# A minibinder on the helices of a Legionella regulator

Let's begin with an isoleucine. It sits on a helix of our target, an HTH-type transcriptional regulator from Legionella, and our 80-residue starting minibinder gathers aromatic and aliphatic side chains around it.

Here is the target: MTSIAENINTLMEEEGITASDLSRLTGVDRSVLHKILSGATKNPSIDSIKRIIERYGYEPVVMGKKLDNLSAKLPIISWEQAILLPSLEILKNPKEFIVFPSKHNASVFGLYVLNAYDNRFPEGTLLVVDQEREAVHLSFVIINEQDRYTAMKRLIFDGGRAFLKSLEPTIPSIQFDRNLHKIVGVVVQSIFSFNN

And here is the starting binder: SRVAELLRRARRNPRANAMVQLQASYLRMAIAETGSDEASPEDEAFLREMFQNLKRQFPKQYEGMTFQDHYDLLMVLMRQ

In silico complex, binder last:
């Protein structure tokens, strides 16, 4: 019989998730899970193991045909609704969602590109946005500007300063200002389908 | 035997094997906690639900196999 740690590592590798992701998905405390995976705890609680087994009892999402009890429901919001983030209420009861196999947590949501100013993001592209991902140099970020609107910008670090580069060519880059700009989340995936 | 066949089928698929092995670890802990030689009705119901999920995820692997076959496999695994 393979060890508990070995089996959990196999499942995480097959799904392509981290221990941090598994902690959020199962509700098992991050420190408890770390001790299990490192071998520091050889006799974890039966409840912790049960929660992990339950997580992997679900089938991965396939083309939106199995909606019940799926953790892969990606809530779709509008750019106007994104002003209200980080409110978790808007993500708990979305009017629209897409079901697909992906790793995510309660802070991940989808936005559709409405106006294409950049060939990397054609109109109709689904942006998968993670509110918990650390924004780094060259990240595509969703910015809330003074609670008036949201937009996608590219984050540029230069000379100890941060700049927001617009994807629309006629809009100049601006310096990031914590009093004016909130980073709502980081774009971690873009999905475009050639449906005519 | 059917148990040996299930074990061979599970080992060809790392995801299925890991799920079965974790369920065996769960069963060992559940039996040790109660001092019984069998799972409680609650633990059996849980394992039965997890078996239905395995059959849905890996239909060819579990074709013709019953929950009793799965439970017998878990009992063999937990004793190792």
């Amino acid at each position: 019989m393979t060890s508990i740690a070995e089996n959990i590592n196999t499942l995480m590798e097959e799904e392509g998730i981290t221990a941090s992701d598994l902690s959020r998905l199962t509700g098992v405390d991050r420190s408890v899970l770390h001790k299990i995976l490192s071998g520091a705890t050889k006799n974890p609680s039966i409840d912790s193991i049960k929660r992990i087994i339950e997580r992997y009892g679900y089938e991965p999402v396939v083309m939106g045909k199995k909606l019940d009890n799926l953790s892969a429901k990606l809530p779709i919001i509008s750019w106007e609704q994104a002003i209200l983030l980080p409110s978790l209420e808007i993500l708990k009861n979305p009017k629209e969602f897409i079901v697909f196999p992906s790793k995510h947590n309660a802070s991940v949501f989808g936005l559709y590109v409405l106006n294409a100013y950049d060939n990397r993001f054609p109109e109709g592209t689904l942006l998968v946005v993670d509110q918990e991902r650390e924004a780094v140099h060259l990240s595509f970020v969703i910015i809330n500007e003074q609670d008036r609107y949201t937009a996608m910008k590219r984050l540029i670090f230069d000379g100890g300063r941060a700049f927001l580069k617009s994807l629309e060519p006629t809009i100049p880059s601006i310096q990031f200002d914590r009093n004016l700009h909130k980073i709502v989340g980081v774009v971690v995936q873009s999905i475009f389908s050639f449906n005519n | 035997s059917r148990v040996a066949e299930l074990l061979r089928r599970a080992r060809r698929n790392p995801r299925a094997n890991a799920m079965v092995q974790l369920q065996a670890s769960y069963l060992r802990m559940a039996i040790a906690e109660t001092g019984s030689d069998e799972a409680s009705p609650e633990d059996e119901a849980f394992l039965r639900e997890m078996f239905q999920n395995l059959k849905r995820q890996f239909p060819k692997q579990y074709e013709g196999m019953t929950f009793q076959d799965h439970y017998d496999l878990l009992m063999v695994l937990m004793r190792q």

Every structure and every effect on binding here is computed, not measured.

That isoleucine is the target's I53. The binder reaches it with L22, Q23 and Y26 from helix 2, and with F46 and M50 from helix 3. Each candidate is built on the best design so far, which I call the reference, and is compared with it.

## Helix 2 and the hydrophobic face

Engineered into the reference, A18→N/S25→D/E33→Y greatly loosens predicted binding. Binder A18 lies against target N7, T10 and L11. Asparagine there hydrogen-bonds to the backbone of N7 but gives up L11. Binder D25 also bonds to target N7, while binder Y33 finds no lasting partner. The new bonds may not repay the cost of pulling polar groups out of water.

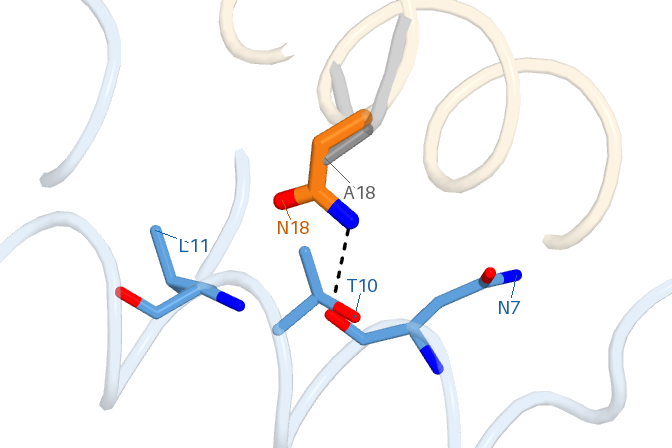
Binder A18→N beside target N7, T10 and L11, with the old side chain gray, the new one orange and the target's residues blue. Throughout, dashed lines are the polar contacts of just the one model drawn; the text follows the consensus of the predictions, so the two can differ.

When R15→W/L22→A/M50→S is modeled, the complex is severely destabilized, and the binder cannot be placed reliably. In the reference, binder L22 nestles among target I4, N7, I8 and I53, and binder M50 also touches that last isoleucine. Shortening both plausibly hollows out the interface, though the tryptophan may contribute.

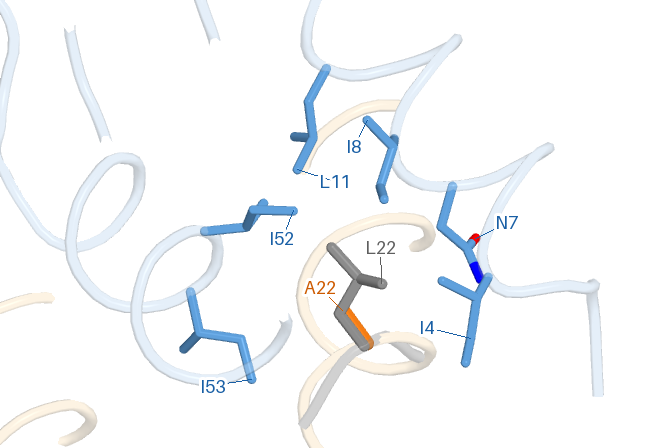
Binder L22→A among target I4, N7, I8 and I53, laid onto the reference pose.

With A18→E/Q21→K/F46→Q/Q80→K, the binder is expected to hold the target far less firmly. No dependable pose emerges, so we reason from the old contacts. Binder F46 covers target K50, I53 and E54, and binder Q21 bonds to the backbone of target T2. Losing either could hurt, as could a charge at binder position 18.

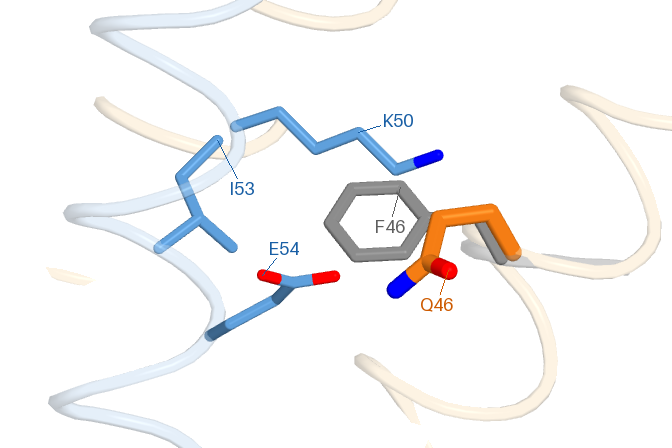
Binder F46→Q beside target K50, I53 and E54, laid onto the reference pose.

## Helix 3 and the target's loop

By the model's reckoning, the R56→Q/Q57→R/M65→Q candidate is a stronger binder than the reference. Binder position 57 trades a hydrogen bond to the backbone of target Y56 for a salt bridge with target E15. Neither new glutamine keeps a contact, so the charge pair is the likeliest explanation, although it is not tested alone. All three mutations carry forward.

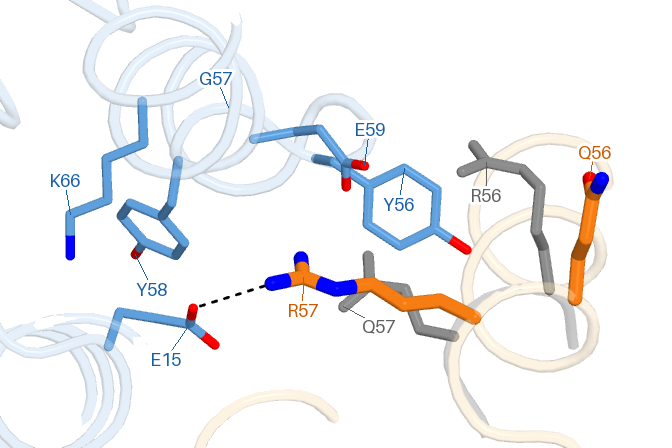
Binder Q57→R/R56→Q with target E15, Y56, G57, Y58 and E59.

Evaluating M29→Q/Q56→E/R57→S/Q80→V suggests poorer predicted binding. Serine gives up the salt bridge with target E15. At binder position 29, glutamine keeps target I46 and bonds to the backbone of target P44, but lacks methionine's contact with target I49. Either loss could matter, and we keep the reference.

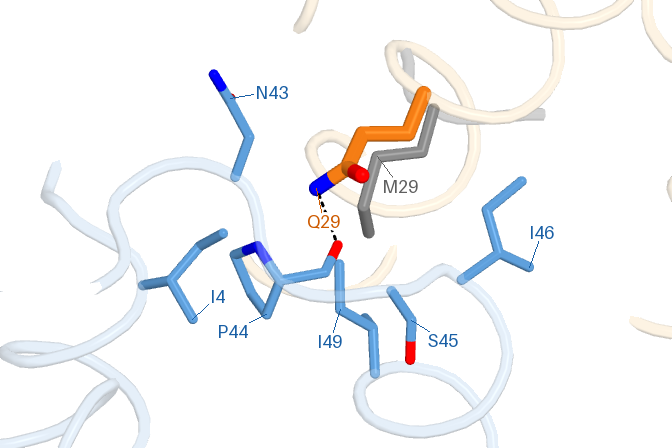
Binder M29→Q near target P44, I46 and I49.

The computed outcome of Q23→K/L54→Y is a more stable complex. Binder K23 still touches target I53, and it reaches into the target's loop to bond with the G57 backbone and pair with E59. Binder Y54, where leucine only grazed the target, bonds to the backbone of target E54 and rests on target G57 and Y58.

The pose shifts too: binder R15 now pairs with target E15, while binder R57 has no stable partner. We cannot divide the credit, and this candidate becomes the reference.

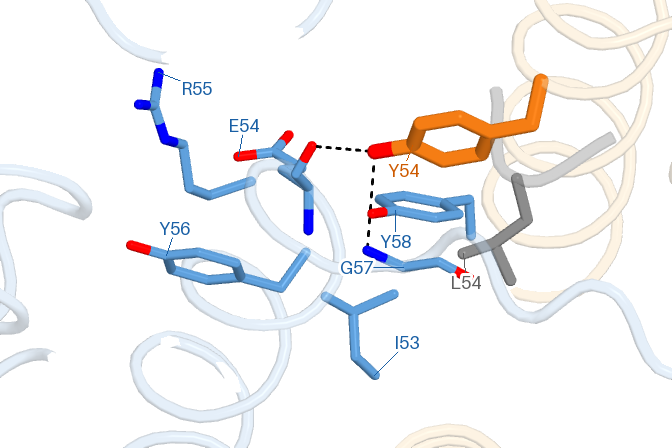
Binder L54→Y beside target E54, G57 and Y58.

## Along the target's first helix

Introduced into this reference, S1→A/R2→L/A18→E/E42→H sharply loosens modeled binding and leaves the pose uncertain. Of the replaced binder residues, only A18 makes steady contact, against target N7 and T10. I suspect that a long, charged side chain fits badly where a methyl group sat.

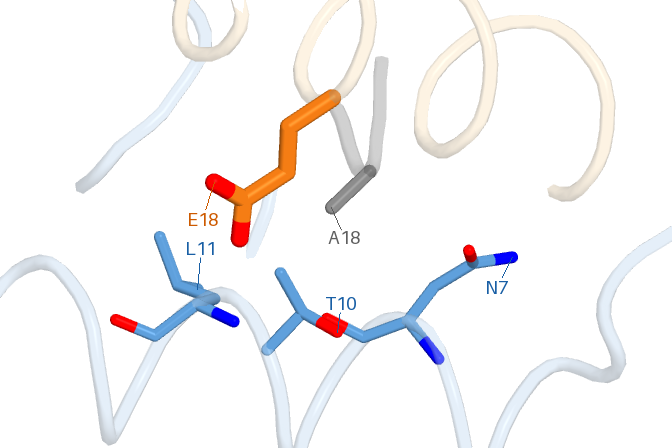
Binder A18→E beside target N7, T10 and L11, laid onto the reference pose.

When we model R15→M/R57→Y, the complex is destabilized. Besides pairing with target E15, binder R15 bonds to the backbone of target Y56 and Y58. Methionine preserves the packing against target L11 and E14 but supplies none of those polar links. The pose moves, and binder Y57 finds target A162 and F176, apparently without making up the difference.

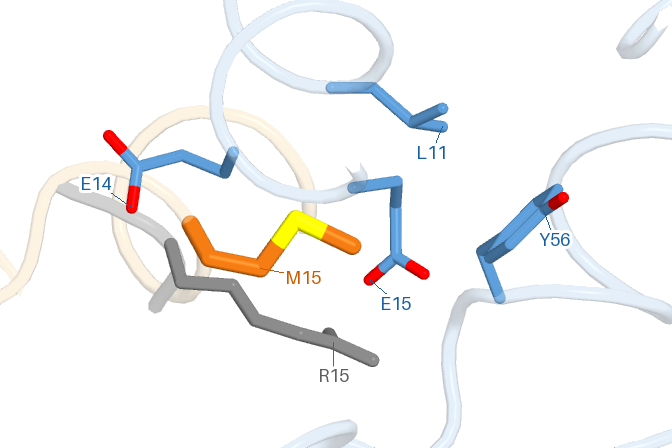
Binder R15→M among target L11, E14, E15 and Y56.

With R9→S/R15→V/Q65→L, the binder is predicted to hold the target less firmly. Valine at binder position 15 touches only target E14, and binder positions 9 and 65 both let go of target V62 as the pose shifts. Again we might infer that arginine's reach and charge suit this acidic spot.

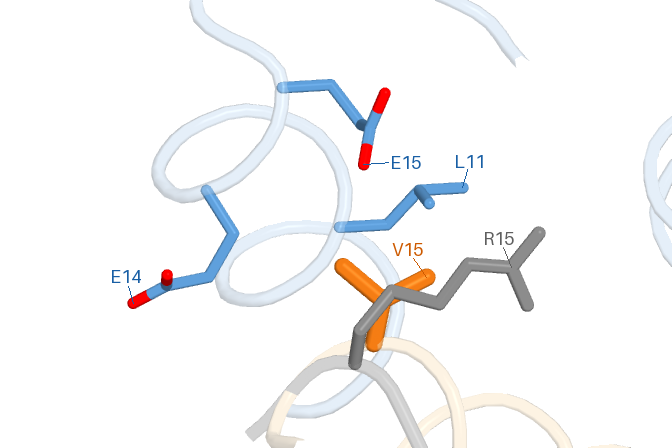
Binder R15→V beside target L11, E14 and E15.

## The aromatic contacts and their flanks

The model rates Y26→N/M29→Q/F46→E a much weaker binder than the reference, with no trustworthy pose. The original side chains together cover target I46, K50, I53 and E54. Polar replacements probably make a poor cover for the isoleucines, and the new glutamate could repel target E54.

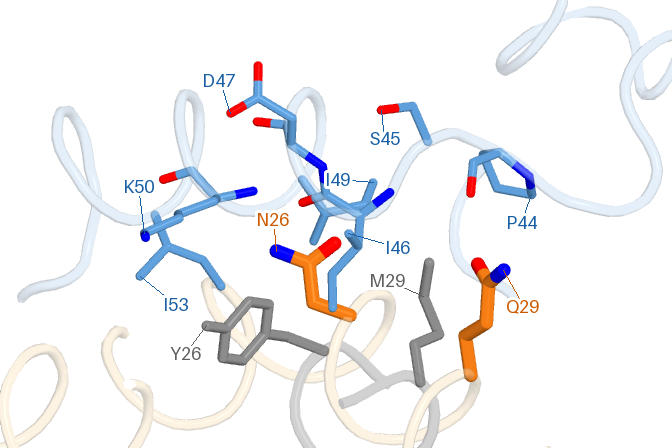
Binder Y26→N/M29→Q near target I46, I49, K50 and I53, laid onto the reference pose.

Assessing A18→Q/E63→A points to far poorer predicted binding. Binder Q18 retains target N7 and T10 and even adds a backbone hydrogen bond. But the binder shifts, and its P14 and R15 lose their packing on target E14. Since binder E63 only brushes the target, extra bulk at position 18 is the likelier cause. Notice that gaining a hydrogen bond need not improve a design.

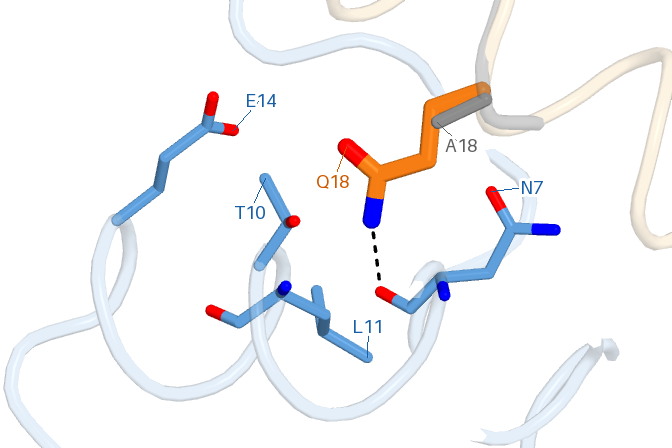
Binder A18→Q with target N7, T10, L11 and E14.

As for Y54→L/Q56→R/K60→E/L77→Y, the predicted outcome is a stabilized complex, and this becomes our reference. Binder positions 54 and 56 return to their starting residues. The leucine gives up tyrosine's backbone bond and lies against target Y58 and E59, while the other new side chains make little or no contact. Elsewhere, binder Q21 gains a bond to target T2, and binder Q21 and L22 settle against target N7. The contacts do not show which mutation is responsible.

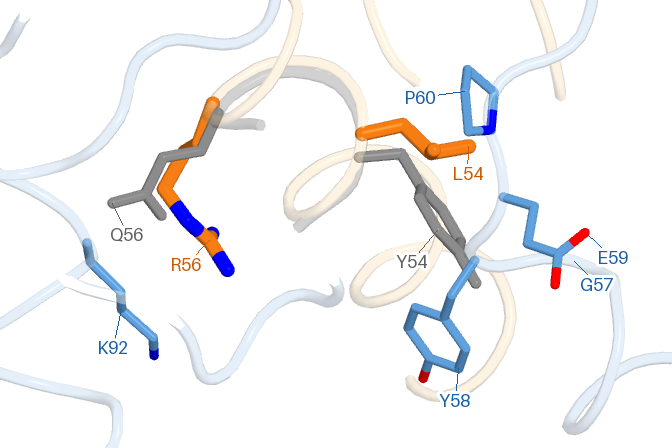
Binder Y54→L/Q56→R with target Y58, E59, P60 and K92.

## The acidic patch and the neighboring loop

Built into the reference, P14→M/R15→L/A18→L drastically loosens computed binding, and no clear pose remains. Leucine cannot reproduce the salt bridges that binder R15 now makes with target E15 and E59. The other leucine may crowd target N7 and T10, which would make size a concern at binder position 18 even without polarity.

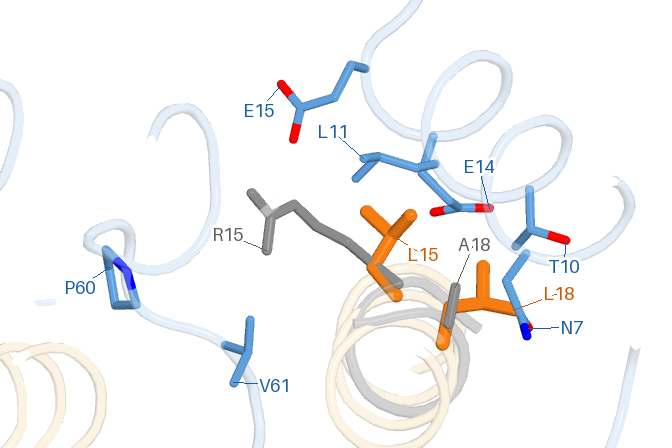
Binder R15→L/A18→L near target N7, T10, L11, E14 and E15, laid onto the reference pose.

Once R15→E/A30→K/R57→Y/L73→K is modeled, the complex is strongly destabilized and its arrangement is unclear. Reversing the charge at binder position 15 would put an acid beside target E15 and E59, where I would expect repulsion. We also replace binder R57, which in the reference bonds to the backbone of target Y58 and touches target A106.

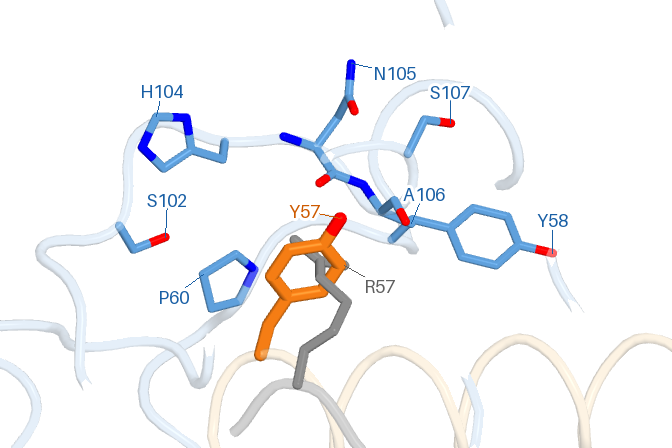
Binder R57→Y near target Y58, P60 and A106, laid onto the reference pose.

With A30→E/M50→R/L73→Y/M78→N, the binder's predicted hold is far weaker, and it cannot be positioned with confidence. Binder M50 sits against target I53, G57 and Y58, whereas the other replaced residues hardly meet the target. Burying a charge in that spot is a plausible cause, though effects on the binder's own fold are possible.

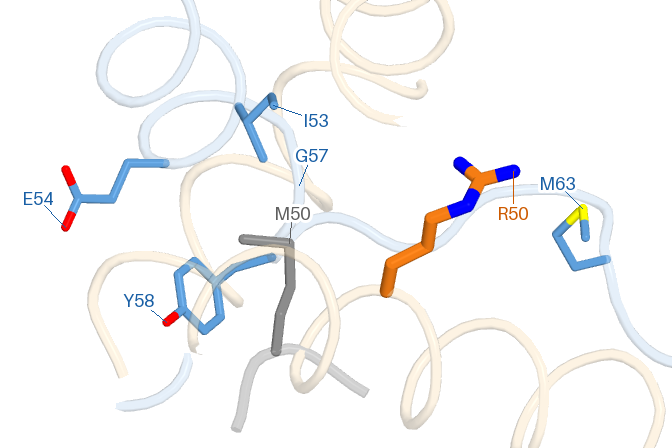
Binder M50→R near target I53, E54, G57 and Y58, laid onto the reference pose.

## The whole interface

The best design overall is the candidate made by Y54→L/Q56→R/K60→E/L77→Y. Its net changes from the start are Q23→K/Q57→R/K60→E/M65→Q/L77→Y. It is predicted to bind far better than the starting design, and its modeled interface is confident.

Here is its sequence: SRVAELLRRARRNPRANAMVQLKASYLRMAIAETGSDEASPEDEAFLREMFQNLKRRFPEQYEGQTFQDHYDLLMVYMRQ

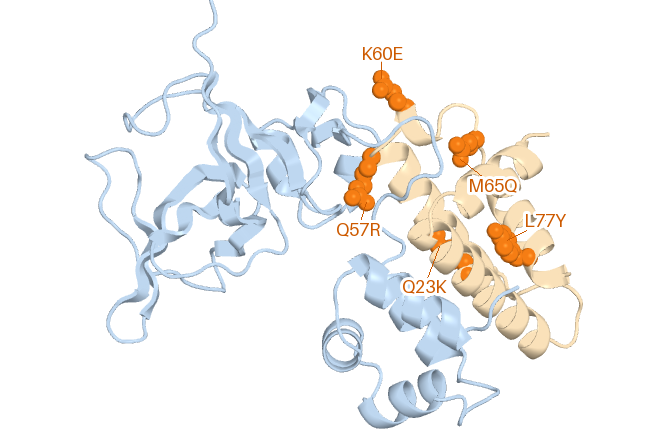
The whole final complex, with the target pale blue, the binder pale orange and the side chains that differ from the start as orange spheres.

So what does this target want? Mutations always come in groups here, so single-position lessons are inferences. The predictions favor large hydrophobic side chains at the center: binder L22 against target I4 and I8, and binder Y26, M29, F46 and M50 over the helix bearing target I46, I49 and I53. They favor a small residue, alanine, at binder position 18, close against target N7 and T10.

Around that center, they favor long polar side chains with suitable partners: binder R15 with target E15 and E59, binder R57 with the backbone of target Y58, and binder Q21 with target T2. They argue against enlarging binder position 18, removing or reversing the charge at position 15, and trading the hydrophobic center for short, polar or charged residues.